Mutating a nanobody against Micromonospora YbaB

The target was YbaB, a nucleoid-associated protein from Micromonospora. The site lay on its helices, where arginines and small polar residues mix with hydrophobic side chains. All structures and binding effects here are model predictions and should not be taken as experimental results.

Target sequence: MADRAARARTLSTQVQALTGSATSPDRSVQVTVDSSGLLIDLRLDERIRQHPSAQTARHIMDTTRAAHADLLKRLTEATTETLGDSDPTGRAVIDSYQRRLGAQESRPDVQR

Starting nanobody: EVQLVESGGGLVQAGGSLRLSCVASGITIDDYLNAWYRQPPGNERDWVATIIGDFTFYADSVKGRFTVSRDNAKNTLYLQMNSLEPEDTATYYCWDYSEDIWGQGTLVTVSS

Predicted structure:
């Protein structure tokens, strides 16, 4: 049984080191984001050359949102494991992750 | 024997700044999880800020104005509070996850 100090150290390491990643459904785009949500790796398969650039841009944006969702899931799991699913501190930290990562909406163009 | 002691509270005018300190004794504050909470008069204790490793998290109401930090050499957690508002009036508590202990609190009063 890990003590609280060991759990806190583990969470500290995870928050600093966890990444989120995703691959587009056609596997032409692969995105990795760091624990703060910043893009740290973007890989594009040569088959993107067969598509309009707007399609590739959309795939990149969609895959980045998926990478953020993956990161959010991993951080939420780690935080819940350490602090529990009903702890006020854990809840607040998870909500902060959600605001930072999940609220990066791909806003439709509302200009008219 | 194991305790957290907050200091640095007081009376300050709106727009002012204070730095709160939380000194740990009988334990070591290092890469572990620590937080600041506050309890406004007549209200429940609210989360203010959390530090996990090198990452910091803030309640929306204080983001951009407050900064949490840790000095491991002095075994001290800090809360730098800038641009204080009357709504920041509260007793401020530090919390250590590893020992699940709270300090006694330090009163901050922000006058208009």
């Amino acid at each position: 049984m890990a003590d609280r100090a060991a759990r806190a150290r583990t969470l500290s390491t995870q928050v600093q080191a966890l990444t989120g990643s995703a691959t587009s459904p056609d596997r032409s785009v692969q995105v990795t984001v760091d624990s703060s949500g910043l893009l740290i790796d973007l890989r594009l398969d040569e088959r993107i050359r067969q598509h309009p650039s707007a399609q590739t841009a959309r795939h990149i944006m969609d895959t980045t949102r998926a990478a953020h969702a993956d990161l959010l899931k991993r951080l939420t799991e780690a935080t819940t494991e350490t602090l529990g699913d009903s702890d006020p501190t854990g809840r607040a930290v998870i909500d902060s992750y959600q605001r930072r990562l999940g609220a990066q909406e791909s806003r439709p163009d509302v200009q008219r | 024997e194991v305790q957290l002691v907050e200091s640095g509270g007081g009376l300050v005018q709106a727009g002012g700044s204070l730095r709160l300190s939380c000194v740990a004794s009988g334990i070591t504050i290092d890469d572990y999880l620590n937080a600041w909470y506050r309890q406004p008069p007549g209200n429940e204790r609210d989360w203010v800020a959390t530090i996990i490793g090198d990452f910091t998290f803030y309640a929306d109401s204080v983001k951009g104005r407050f900064t949490v930090s840790r000095d491991n050499a002095k075994n001290t957690l800090y809360l730098q509070m800038n641009s204080l508002e009357p709504e920041d009036t509260a007793t401020y508590y530090c919390w250590d996850y590893s020992e699940d202990i709270w300090g006694q609190g330090t009163l901050v009063t922000v006058s208009s």

Residues are numbered sequentially along each chain, not by an antibody scheme, and every mutation is in the nanobody. In the starting model, its CDR1 loop touched target A8, R9 and L83, CDR2 reached from target L11 to Q16 and across to V93, Y97 and R100, and CDR3 met the regions around target R4 and L83. Each variant was built on and compared with the current lead, initially this design.

From what the model said, I52R/F57Y/S98T likely diminished binding greatly. Nanobody I52 had packed against target L11 and S12, F57 against target Y97 and R100, and S98 against target A5. The variant had no reliable pose. A long, charged arginine may suit the surface around target L11 poorly, but the three mutations could not be separated.

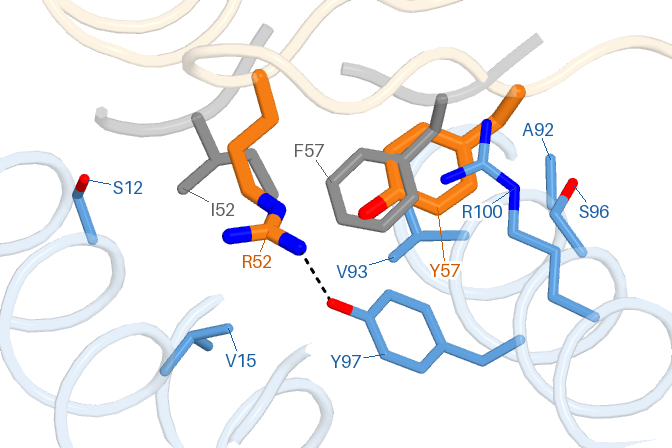
F57Y and I52R near target S12, V15, Y97 and R100, with old side chains gray, new ones orange and target residues blue. These views use one predicted model apiece and draw its polar contacts as dashes; a bond that most other predictions lack is treated as absent in the text.

The Y32I/E99L variant's predicted engagement with the target intensified, and it became the current lead. In CDR1, isoleucine lay against target A8 and R9, just as tyrosine had. Position 99 in CDR3 made no lasting contact as either glutamate or leucine. The contacts therefore did not explain the gain or assign it to one mutation.

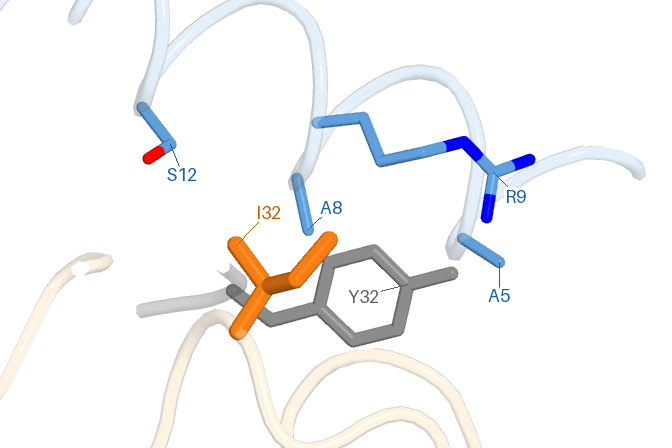
Y32I beside target A5, A8, R9 and S12.

Against the target, the Y97F/S98Y form was predicted to perform far worse than the current lead. Nanobody Y97 had nestled among target R4, A8, T82 and L83, hydrogen bonding to R4 and the T82 backbone, while S98 touched target A5. No convincing pose emerged. Either the lost hydroxyl at 97 or the much larger ring at 98 could have been responsible.

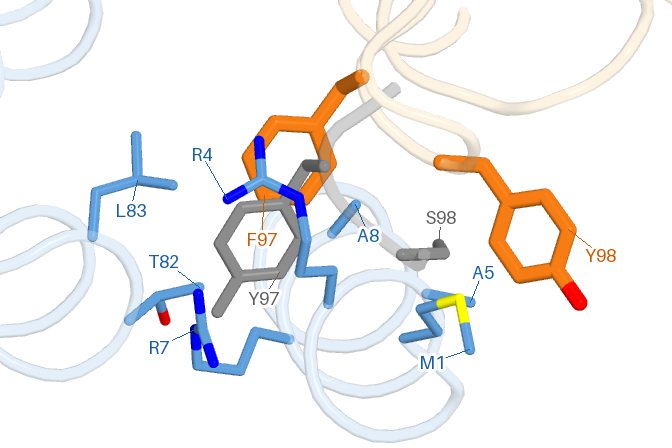
Y97F and S98Y with target R4, A5, A8, T82 and L83.

Per the model, I32L/I52A probably lowered affinity sharply. The two isoleucines had covered target A8 and R9 and target L11 and S12, respectively, and the variant could not be placed with confidence. Leucine branches differently and alanine is much shorter, so both patches may have lost their fit.

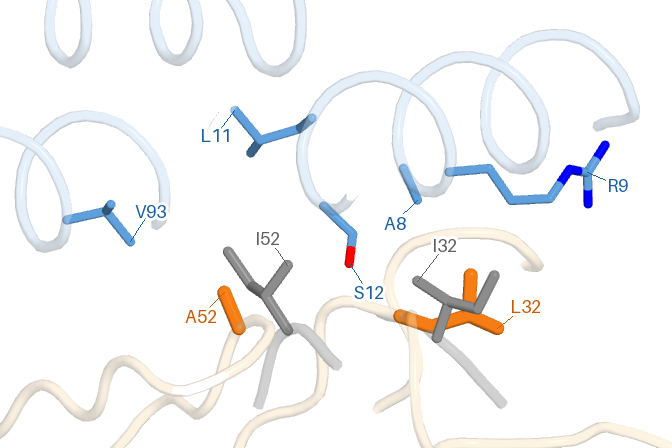
I32L and I52A near target A8, R9, L11 and S12.

The model suggested that I32T/L33M/D54K greatly weakened binding. Besides the I32 contacts, nanobody L33 had grazed target A8, L11 and L83, and D54 had brushed target Q16. The variant's pose was uncertain. It made position 32 more polar, 33 more flexible and 54 opposite in charge, leaving several possible causes.

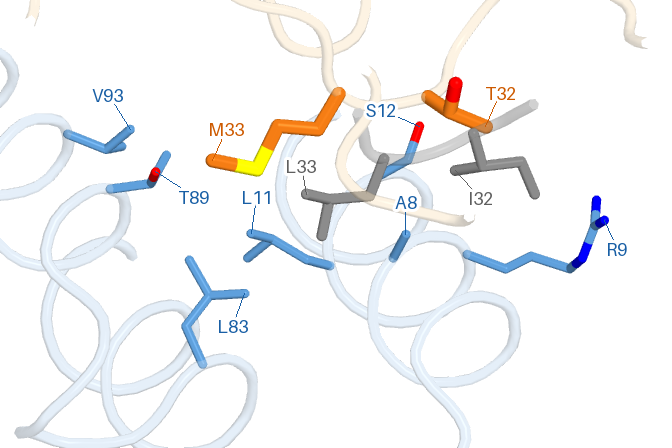
L33M and I32T among target A8, R9, L11 and L83.

The D30S/T50V/D54R variant's computed engagement with the target faded. Valine at 50 in CDR2 packed against target T89 and V93, where threonine had only skimmed T89. However, position 30 lost its light touch on target R9, and arginine at 54 brushed target D34 and S35 instead of Q16. Nanobody F55, F57 and Y97 gained contacts, but I32 left target A8 and R9, and I52 left target S12. The nanobody appeared to have shifted, giving up more than it gained.

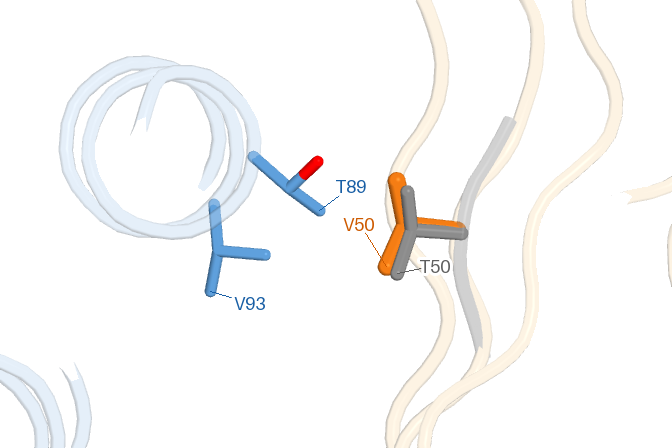
T50V beside target T89 and V93, with the old nanobody laid onto the new pose.

In the prediction, the I32L/I52Y/F55Y form fared far worse than the current lead. It altered the packing of both isoleucines and added a hydroxyl to nanobody F55, which had rested on target V15 and Q16. No dependable pose was found. Tyrosine may have been too bulky beside target L11 and S12, although I32L was also shared with an earlier loss.

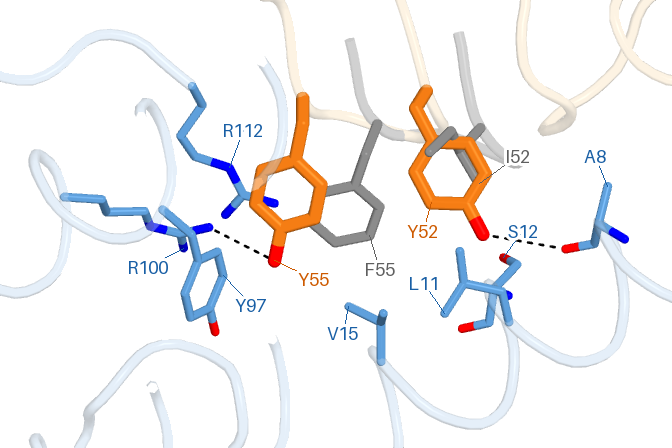
I52Y and F55Y near target L11, S12 and V15.

According to the model, D31G/D54S/F55N probably boosted affinity greatly, and this variant became the current lead. Serine at 54 hydrogen bonded to target Q16, which aspartate had scarcely reached. Asparagine at 55 kept the contact with target V15, and the backbone of nanobody T56 gained a hydrogen bond to target R100. Position 31 had no stable contact before or after. Smaller, neutral polar residues may have let CDR2 settle against the glutamine, though the credit belonged to the set.

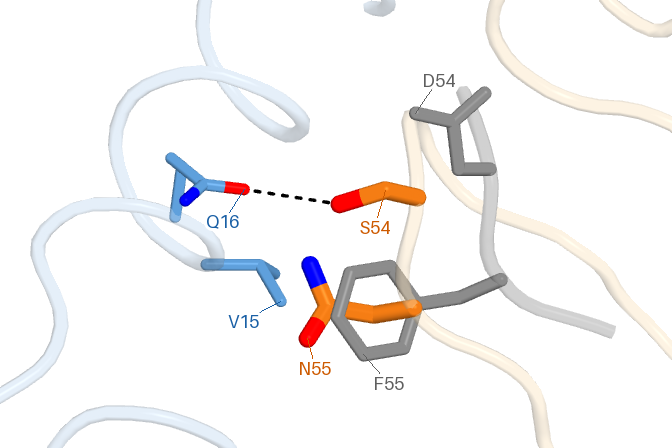
F55N and D54S beside target V15 and Q16.

From what the model said, Y97L likely reduced binding severely. Leucine kept the backbone hydrogen bond to target R4 and the packing on target A8 and L83. It lost the tyrosine's packing on target R4 and T82 and its hydrogen bonds to target R7 and the T82 backbone. This single mutation showed that the side chain mattered, but left open whether the ring or the hydroxyl counted more.

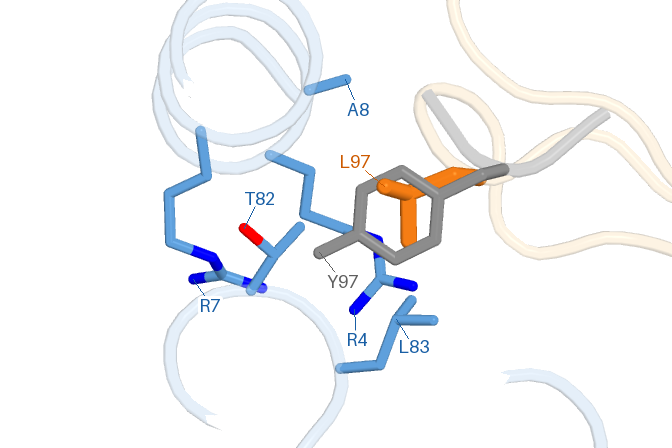
Y97L among target R4, R7, A8, T82 and L83.

The I32A/F57Y variant's modelled engagement with the target fell steeply. Alanine no longer held target A8 and R9, and the ring at 57 exchanged target Y97 for L75 while keeping V93. The nanobody's G53 backbone gained a hydrogen bond to target S12, but the bonds from S54 and T56 disappeared, as did its Y97 packing on target T82. The changes had evidently spread across the interface.

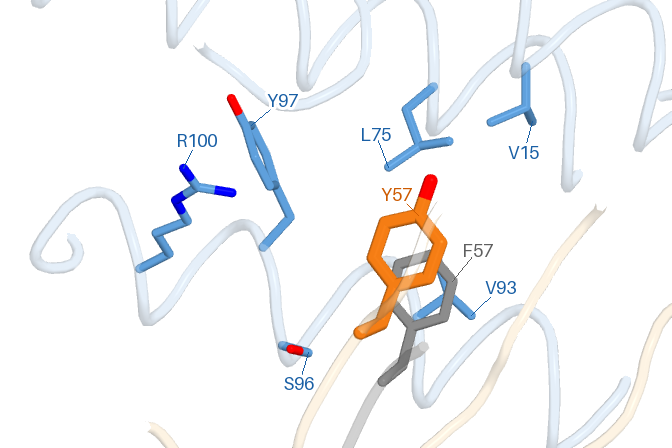
F57Y near target L75, V93 and Y97.

Against the target, the Y97V/S98Y form was expected to perform far below the current lead. It had no trustworthy pose. Valine was probably too short to span the space from target R4 to L83 as tyrosine had, and S98Y again put a large ring where serine had met target A5.

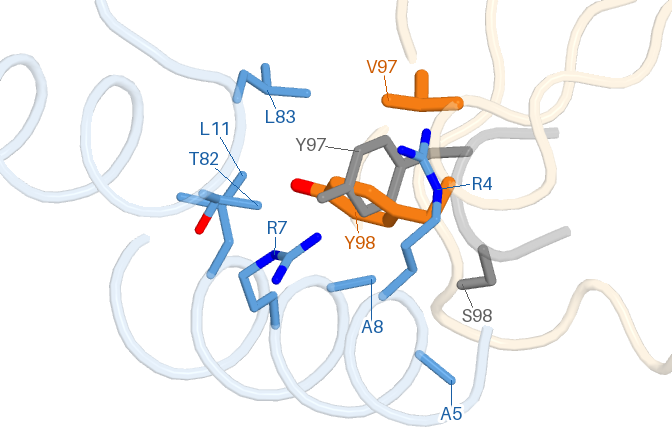
Y97V and S98Y near target R4, A5, A8 and L83, with the variant laid onto the earlier design's pose.

Per the model, N55L/Y97L probably cut affinity substantially. Leucine at 55 kept target V15 and added S35, while leucine at 97 retained only target A8 and the backbone bond to R4. Nanobody I52 traded target S12 for V15, T50 left target T89, and S54 lost its bond to target Q16. The new hydrophobic contacts did not appear to rescue Y97L.

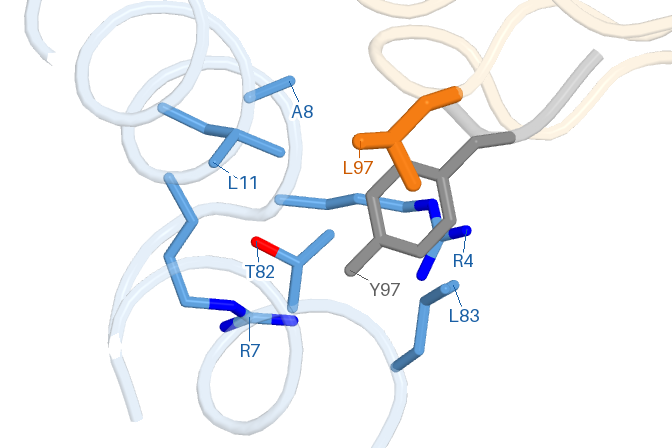
Y97L with target R4, R7, A8, T82 and L83.

The model indicated that Y97E greatly diminished binding. The variant had no credible pose. With target R4 and R7 nearby, a negative charge might look attractive, but the tyrosine had also covered target A8 and L83, a nonpolar surface that probably suited a carboxylate poorly.

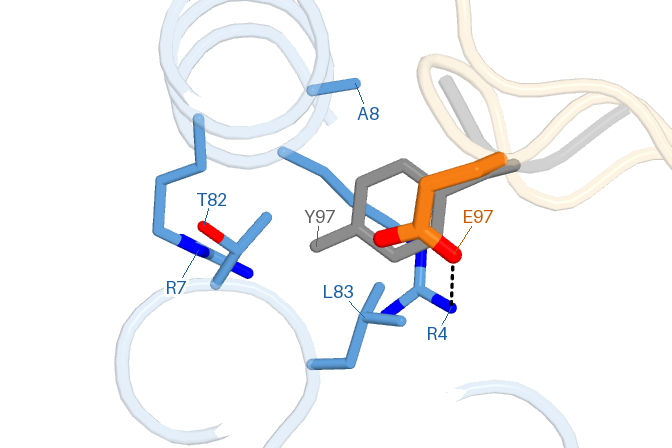
Y97E near target R4, R7, A8, T82 and L83.

The Y97F variant's predicted engagement with the target strengthened, making it the current lead. Phenylalanine gave up the hydrogen bonds to target R7 and the T82 backbone, yet kept the backbone bond to target R4 and all the packing on R4, A8, T82 and L83. The ring thus seemed to be what mattered, and removing the hydroxyl may have lowered the cost of burying it. This also pointed to S98Y in the Y97F/S98Y loss, although that variant came from an earlier lead.

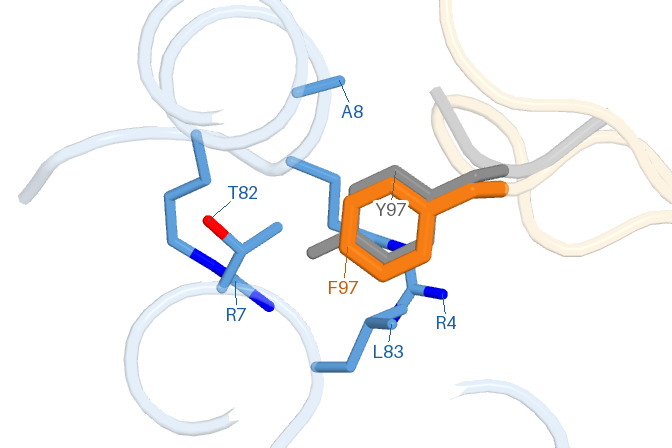
Y97F among target R4, R7, A8, T82 and L83.

In the model, the F97I/D100K form performed far worse than the current lead. It removed the ring at 97 and reversed the charge of nanobody D100, which had formed a salt bridge with target R4. Its pose could not be established. Lost packing and repulsion between lysine and arginine were both plausible causes.

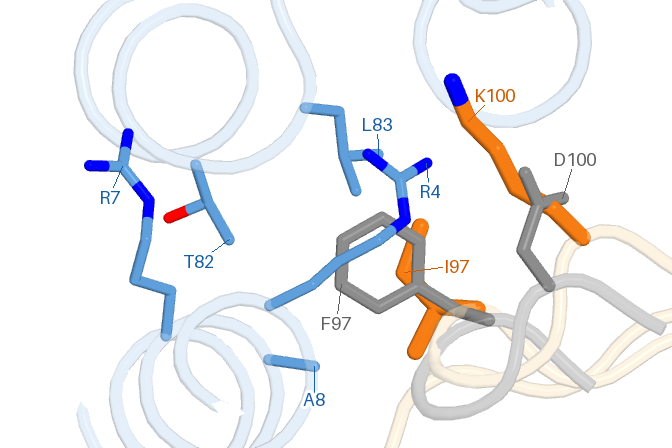
F97I and D100K near target R4, R7, A8 and L83.

By the model's account, I32Y/L33S/N55R probably lowered affinity markedly. Nanobody I32 had lain against target A8 and R9, L33 against target L83, and N55 against target V15 with a hydrogen bond to Q16. No clear pose remained. Tyrosine at 32 had been accommodated in the starting design, so the small serine or the long arginine seemed likelier causes.

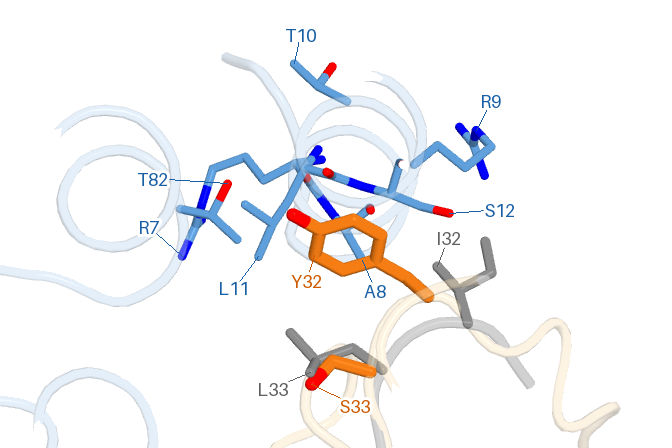
I32Y and L33S near target A8, R9 and L11, with the variant laid onto the earlier design's pose.

From what the model said, F57Y likely had little effect on binding, and the current lead was kept. Tyrosine packed against target V93 and Y97 as phenylalanine had, and the nanobody's Y58 backbone gained a hydrogen bond to target S96. This tolerance suggested that the accompanying mutations drove the earlier losses involving F57Y, though the backgrounds differed.

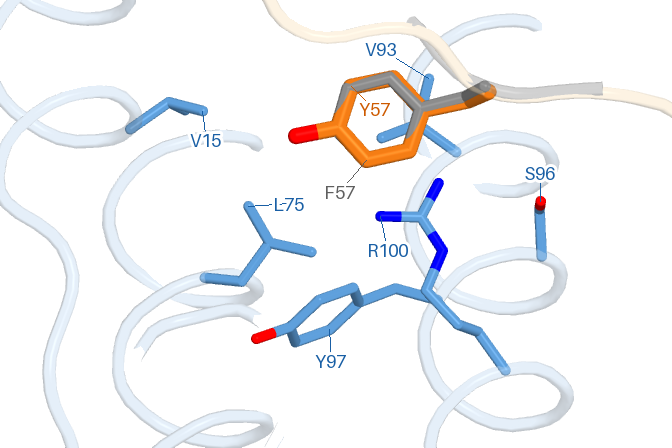
F57Y beside target V93, S96, Y97 and R100.

The best design overall carried D31G/Y32I/D54S/F55N/Y97F/E99L. It was predicted to bind far better than the start, with a confidently modelled interface.

Final nanobody: EVQLVESGGGLVQAGGSLRLSCVASGITIDGILNAWYRQPPGNERDWVATIIGSNTFYADSVKGRFTVSRDNAKNTLYLQMNSLEPEDTATYYCWDFSLDIWGQGTLVTVSS

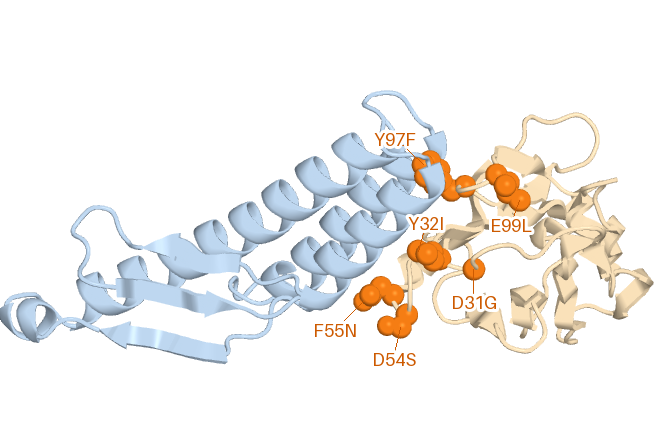
The final complex, with the target pale blue, the nanobody pale orange and side chains that differ from the start as orange spheres.

Taken together, the predictions favored an aromatic ring at nanobody position 97, preferably phenylalanine, to fill the space among target R4, A8, T82 and L83. On the evidence of combined mutations, they also favored isoleucine at 32 against target A8 and R9, isoleucine at 52 against target L11 and S12, and small, neutral polar residues at 54 and 55 facing target Q16. Either phenylalanine or tyrosine served at 57. The best model also retained L33 on target L83 and salt bridges from D100 and D60 to target R4 and R99, while Y37, W47 and W95, never varied, held the helix around target T89 and A92.

The predictions argued most directly against leucine or glutamate at 97. More tentatively, they disfavored other non-aromatic residues there, a bulky residue at 98, shrinking 32 or 33, replacing I52, and positive charge at 54, 55 or 100 on a site already rich in arginine.